Designing a minibinder for an FCP1 homology domain-containing protein

The target was the FCP1 homology domain-containing protein from Lactovum miscens, possibly a single domain of it.

Target sequence: MLYILLDIDGTILPTHISDKSHPSTKISLDISETNLPLSLYEDITNELVKISHSNHVKIIMCSSWGETSIQIAQYLGIKSDEYLVFFNDNPKQWYKWQSIVNFCETHPKDKIILCDDLASYEVTRHKPHNLIKIFQPNPQDGLTMKDLHKIWKFVNKQK

Starting binder: QLDYETVRKLLDALAREFYRPYGEKAASGAQVFTPEDLANNPLLSAPEAEMKRRFKRELRRLQQ

Predicted complex (target, then binder):
């Protein structure tokens, strides 16, 4: 199985639309009694949707939105019904990292990809062997088509 | 009014505060959940509810 641990903010949803070279759209999310005006790139989102419905691929939401990340995924058409709960007993470490490592260690026969704009270079020092790739997008852009083409290469190897 | 980057930064700051004790109590054995699992696990649901309450309060303050 290929698992994709998928962040939302700065990964799926760019913090602003700066790249005018491909189509973007405005959306409105009604979350926590607040209407949030957001923008996304249509081609990036559509490719994530296709990846999420691929055989032998499972998207696990890996976001500080917690349970709400499932509602966001459903709104975007991304197939995911599970999210990662975080725990961190090391204040000098990225708050997601212990849970990501634990997920990898409890899925030793599976391959894991992480997509998160906050996944810094330093987390790779003690990377589990089955965490095969980390995509750290620029939060202003989110994941790019180049990133998605690389993800598709891993997806196609799972056949 | 509220820009997305400000909302994102607030959410990440709250997550750093609340997921620490939350993870310590909920992490034994299971760490991937559905929304249904959350509804059935008070150790998991209580911290997330408190984070949501704090998030709403801070959003209202920023809109002043």
């Amino acid at each position: 199985m290929l698992y994709i641990l998928l962040d939302i903010d700065g990964t799926i949803l760019p913090t602003h639309i700066s790249d005018k070279s491909h189509p973007s759209t405005k959306i409105s999310l009604d979350i926590s009694e607040t209407n949030l005006p957001l923008s996304l790139y249509e081609d990036i989102t559509n490719e994530l949707v296709k990846i999420s419905h691929s055989n032998h691929v499972k998207i696990i939401m890996c976001s500080s939105w917690g349970e709400t990340s499932i509602q966001i995924a459903q709104y975007l058409g991304i197939k995911s019904d599970e999210y990662l709960v975080f725990f961190n007993d090391n204040p000098k470490q990225w708050y997601k990292w212990q849970s990501i490592v634990n997920f990898c260690e409890t899925h030793p026969k599976d391959k894991i990809i992480l997509c998160d704009d906050l996944a810094s270079y330093e987390v790779t020092r003690h990377k589990p062997h089955n965490l095969i790739k980390i995509f750290q997008p620029n939060p202003q852009d989110g994941l790019t088509m180049k990133d998605l083409h690389k993800i598709w290469k891993f997806v196609n190897k799972q056949k | 009014q509220l820009d997305y980057e400000t909302v994102r930064k607030l959410l990440d700051a709250l997550a750093r505060e609340f997921y620490r004790p939350y993870g310590e109590k909920a992490a034994s054995g299971a760490q991937v959940f559905t929304p249904e699992d959350l509804a059935n696990n008070p150790l998991l649901s209580a911290p997330e509810a408190e984070m949501k309450r704090r998030f709403k309060r801070e959003l209202r303050r920023l809109q002043q």

Every structure and binding outcome here was computed, and none was measured.

Round 1 introduced Q31->I/L38->T into the binder. Next to the starting design, this variant was predicted to bind better. Loop residue 31 kept its backbone hydrogen bond to target V85, but where glutamine had rested against target N102, isoleucine also reached L84, F87, S99 and F103, a largely hydrophobic patch that plausibly suited it. In helix 3, T38 still touched target E67 and added a hydrogen bond to target Y83. Either mutation could have helped, and the variant became the reference, the best design so far and the basis for further mutations.

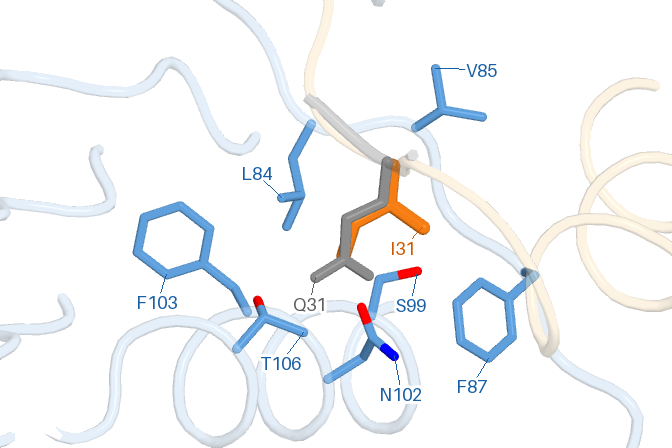
Q31->I beside target L84, F87, N102 and F103, with the old side chain gray, the new one orange and target residues blue. Only one of the repeated predictions is pictured each time, with dashes for its possible hydrogen bonds; the discussion ignores those that don't recur across predictions.

Round 2 tried T38->S/E48->K, which was expected to bind far more weakly than the reference. The binder could not be placed reliably, leaving only the old contacts to interpret. T38 had bonded to target Y83, and E48, in helix 4, to the backbone of target E67. Lysine might have relieved the repulsion between the two glutamates, but no benefit showed in this pairing. Both mutations were dropped.

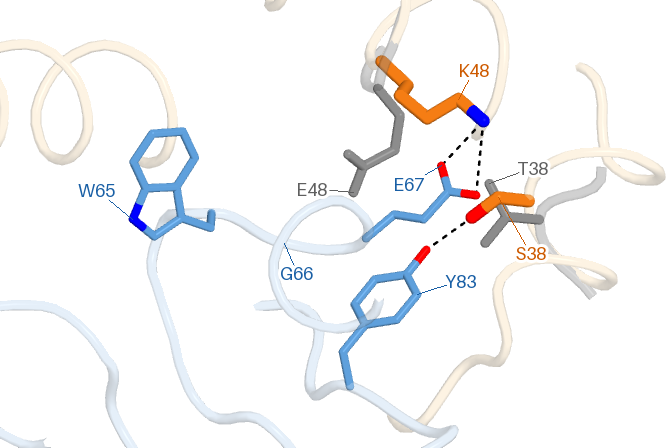
T38->S/E48->K near target W65, G66, E67 and Y83.

Round 3 made R8->S/Y19->E/T34->K, and predicted affinity sank far below that of the reference. No trustworthy complex emerged. In helix 1, R8 had formed a salt bridge with target D117, which serine cannot do. Loop residue Y19 had lain against target V85 and F86, unpromising neighbours for a charge, while binder T34 had only grazed the target. The first two mutations seemed the likelier causes, and none was kept.

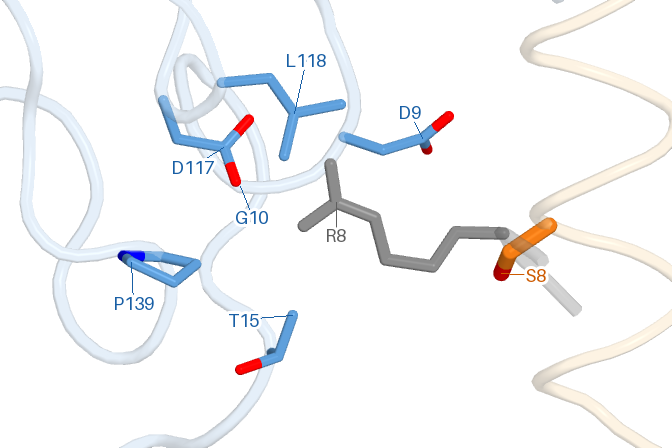
R8->S near target D9 and D117, with the variant overlaid on the earlier pose.

In round 4, the binder bearing L11->M/F33->I/E48->R was predicted to stick far worse than the reference. Its position was uncertain, and it was discarded. L11, in helix 1, had touched target W65, and loop residue F33 had lain against target Y83 and V85 while pairing its backbone with that of Y83. Isoleucine may have supported this arrangement poorly, though a positive charge at position 48 was again a suspect.

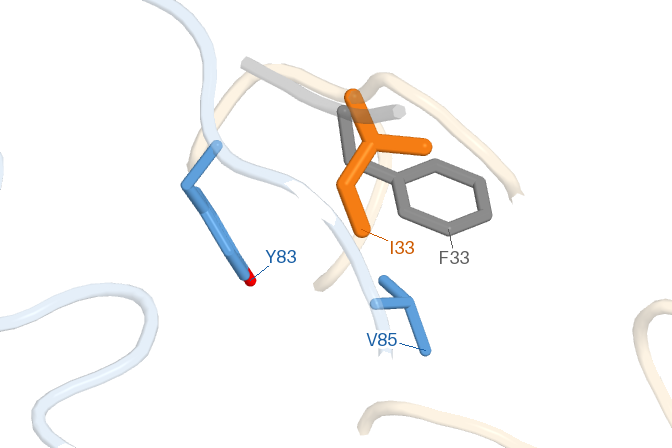
F33->I beside target Y83 and V85.

Round 5 modelled L2->I/D12->N/K56->V, which appeared to impair binding severely. There was no dependable pose, and the reference stood. Binder L2 had hardly met the target, but D12, in helix 1, had hydrogen-bonded to target S64 and Y95, and K56, in helix 4, had formed a salt bridge with target E33. Removing either charge may have mattered.

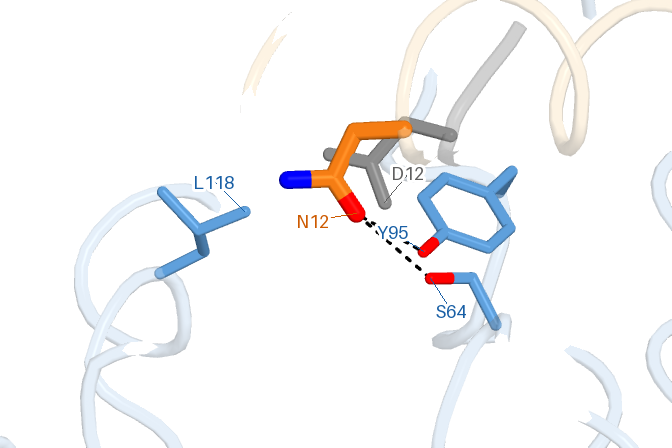
D12->N near target S64, Y95 and L118.

Round 6 tested D12->F/Y19->T. Compared with the reference, the variant was predicted to bind far worse. It lacked a reliable placement and was set aside. Phenylalanine may have been too bulky for the site where D12 had met target S64 and Y95, while threonine removed the ring that had rested on target V85 and F86. The two effects could not be separated.

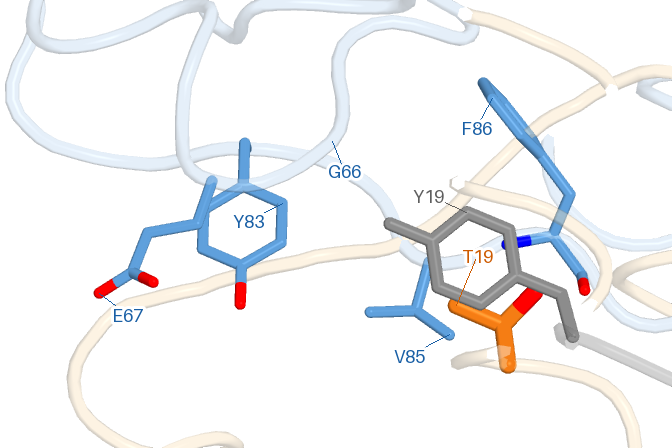
Y19->T near target V85 and F86, with the variant superimposed on the earlier pose.

Round 7 brought L2->V/Y4->M/T34->H, with binding expected to be far weaker than for the reference. No credible arrangement was found, and nothing was retained. Binder L2 and T34 had been peripheral loop residues, whereas Y4, in helix 1, had hydrogen-bonded to target D9 and nestled against target L13, P14, T15 and L38. Position 4 had the most contacts at stake, but that did not establish methionine as the cause.

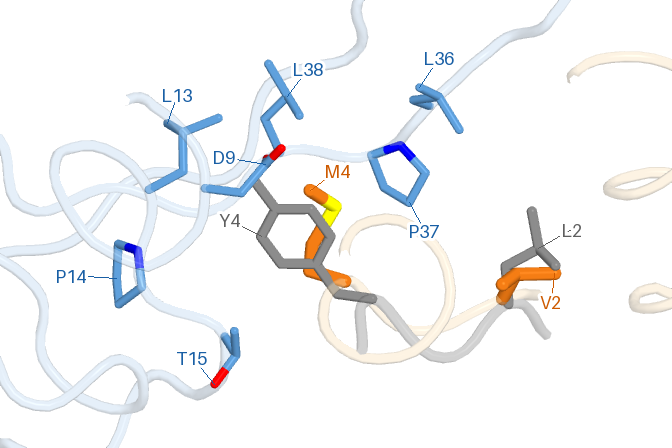
L2->V/Y4->M near target D9, L13, P14, T15, L36 and L38.

Round 8 combined Y4->R/Y22->F/K52->L, and computed affinity fell far below that of the reference. The variant had no settled pose and was rejected. Arginine brought a charge to the partly hydrophobic site of Y4, and leucine in helix 4 could not maintain the salt bridge from K52 to target E67. Either may have hurt, as might removing the hydroxyl of Y22, which had touched target V85 from helix 2.

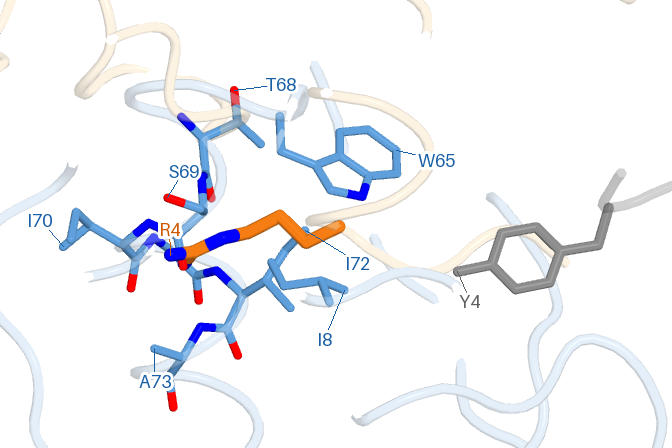
Y4->R with target W65, T68, I70 and Q71, the variant laid onto the earlier pose.

In round 9, the binder carrying E5->H/R8->V was predicted to hold the target less well than the reference. In helix 1, E5 had hydrogen-bonded to target T15, whereas histidine found no consistent partner. V8 still touched target D9 but lost both the hydrogen bond to its backbone and the salt bridge with target D117. These polar losses probably explained the decline, and the mutations were not kept.

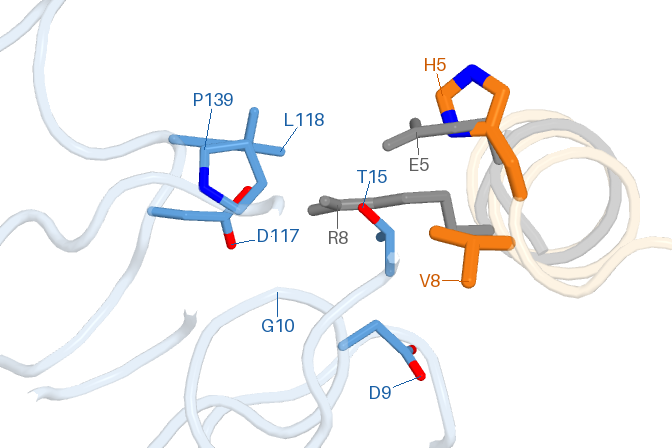
E5->H/R8->V near target D9, T15 and D117.

Round 10 modelled R8->I/V32->F, which appeared to weaken binding. Like valine, I8 kept contact with target D9 without arginine's polar bonds. Loop residue V32 had fitted against target I60, E82 and F103, but phenylalanine merely brushed target Y83, L84 and V85, suggesting that the ring was too large for the original site. The reference was unchanged.

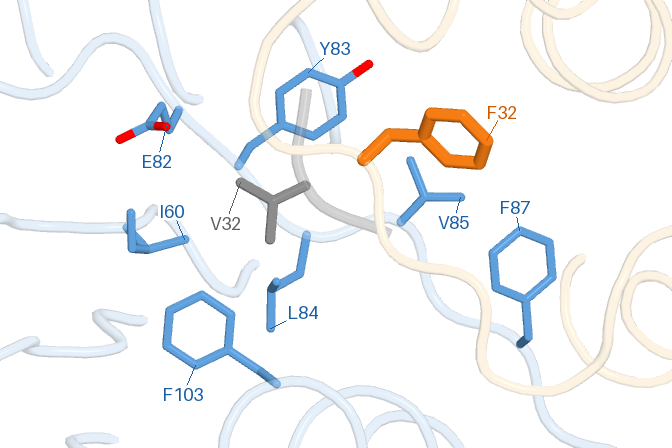
V32->F among target I60, E82, Y83, L84, V85 and F103.

Round 11 introduced A26->W/L59->K. Set against the reference, this variant bound worse in the prediction. In helix 2, W26 kept alanine's contact with target F87 and added target V85. In helix 4, K59 gained a hydrogen bond to the backbone of target E33 but gave up leucine's contact with target L36. Binder R8 also lost its bond to the backbone of target D9. These mixed changes offered no clear explanation, and both mutations were dropped.

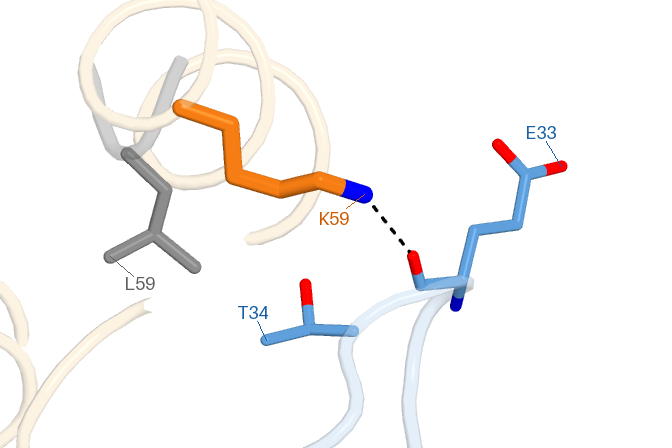
L59->K beside target E33 and T34, with the old binder overlaid on the new pose.

Round 12 tried Y4->K/I31->Q, which was expected to give much weaker binding than the reference. Of tyrosine's partners, K4 retained only target T15. Q31 kept its backbone pairing and hydrogen-bonded to target N102, but no longer reached target L84, F87, S99 or F103. Losing hydrophobic contact at both sites probably outweighed the new bond, and the variant was discarded.

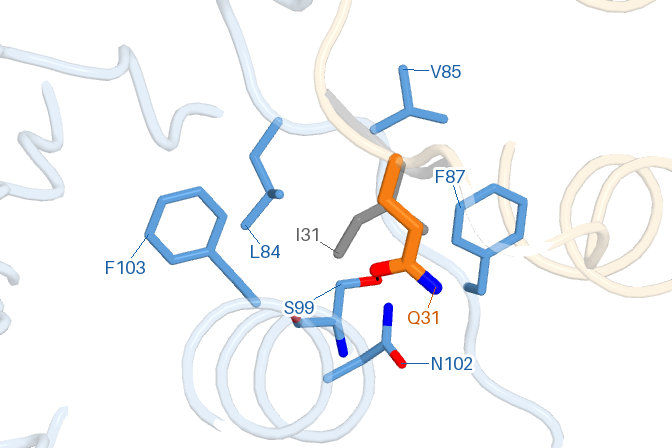
I31->Q beside target L84, F87, N102 and F103.

Round 13 made L2->A/Y4->N/L11->R, and predicted affinity rose above that of the reference. A2 remained peripheral. N4 traded the hydrogen bond to target D9 for bonds to the backbone of target P14 and S39, while still touching target T15 and L38. R11 preserved the contact with target W65 and bonded to the backbone of target S64, as its long stem and polar tip allow. The new bonds may have compensated for binder D12 losing its hydrogen bonds to target S64 and Y95. This variant became the reference.

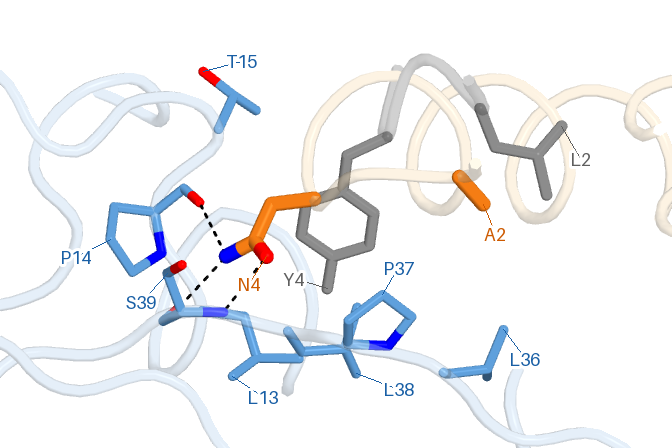
L2->A/Y4->N near target P14, T15, P37, L38 and S39.

In round 14, the binder bearing N4->M/Y19->T was predicted to stick better than the reference. M4 gave up asparagine's hydrogen bonds and lay against target L13, T15 and L38, a reasonable setting for a flexible hydrophobic chain. Y19 had by now shifted to target Y95, whereas T19 met target F86, F87 and N88, and binder D12 regained its bond to Y95. Both mutations were carried forward. T19 and M4 had appeared in the losing variants of rounds 6 and 7, so their value seemed to depend on the accompanying residues.

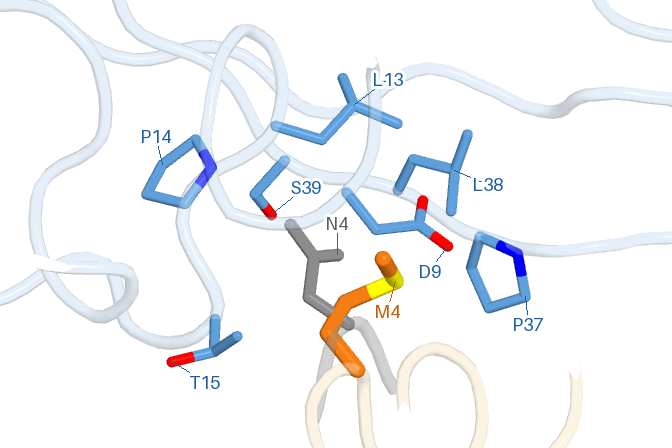
N4->M beside target L13, T15, L38 and S39.

Round 15 modelled V7->A/L44->E/E48->L, which appeared to damage binding greatly. The complex was too uncertain to inspect, and the reference stood. Alanine shortened a helix 1 side chain that had touched target W65, and E44 put a charge in helix 4 near hydrophobic target V85. Leucine could not form a side-chain hydrogen bond to the backbone of target E67, so once more E48 may have been worth its unfavourable charge.

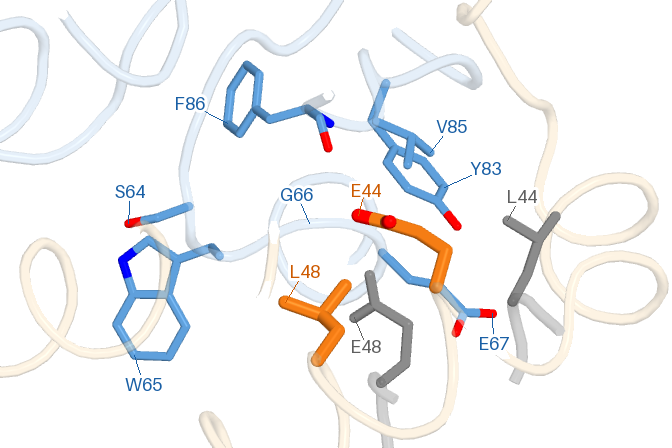
L44->E/E48->L near target G66, E67, Y83 and V85.

Round 16 tested V32->K/K52->F/F55->M. Next to the reference, the variant was predicted to bind far worse, and it could not be positioned with confidence. Lysine brought a charge to valine's site beside target I60 and F103, F52 removed the salt bridge to target E67, and M55 replaced a helix 4 ring that had rested on target L36 and W65. Any of these could have contributed, and none was kept.

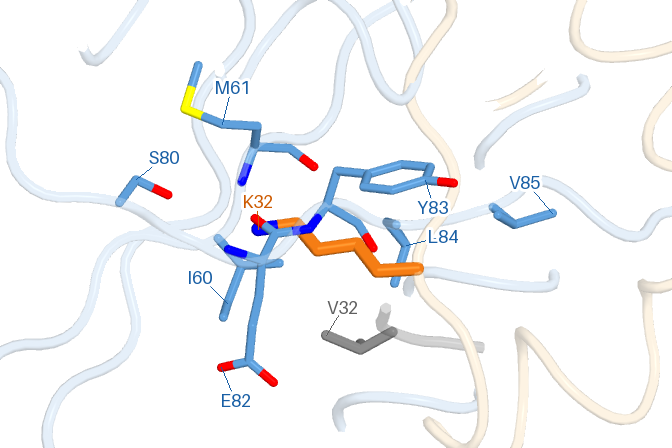
V32->K near target I60, E82 and L84, with the variant overlaid on the earlier pose.

The best design came from round 14 and differed from the start by L2->A/Y4->M/L11->R/Y19->T/Q31->I/L38->T. It was predicted to bind far better than the starting design, with a confidently modelled interface.

Final binder: QADMETVRKLRDALAREFTRPYGEKAASGAIVFTPEDTANNPLLSAPEAEMKRRFKRELRRLQQ

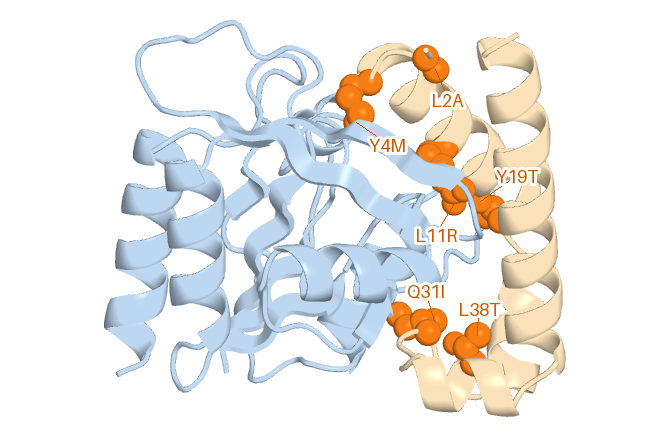
The whole final complex, with the target pale blue, the binder pale orange and side chains that differ from the start as orange spheres.

Overall, the predictions favoured a hydrophobic binder loop, with I31 against target L84 and F87, a compact V32 against target I60 and F103, and an aromatic F33, anchored by backbone bonds to target Y83 and V85. Nearby, they favoured T19 against target F86 to N88, and T38 bonding to target Y83. Along helix 1, the preferred residues were a flexible, nonpolar M4 by target L13 and L38, R8 paired with target D117, R11 spanning target W65 and S64, and D12 by target Y95. In helix 4, the best design retained E48 and K52 at target E67, K56 at target E33, and hydrophobic F55 and L59 on target L36.

The predictions disfavoured variants that replaced R8 or E48, removed the lysine salt bridges, put a positive charge at position 4, or made position 32 bulky or charged. Because every round changed several residues, these preferences remained inferences from combinations.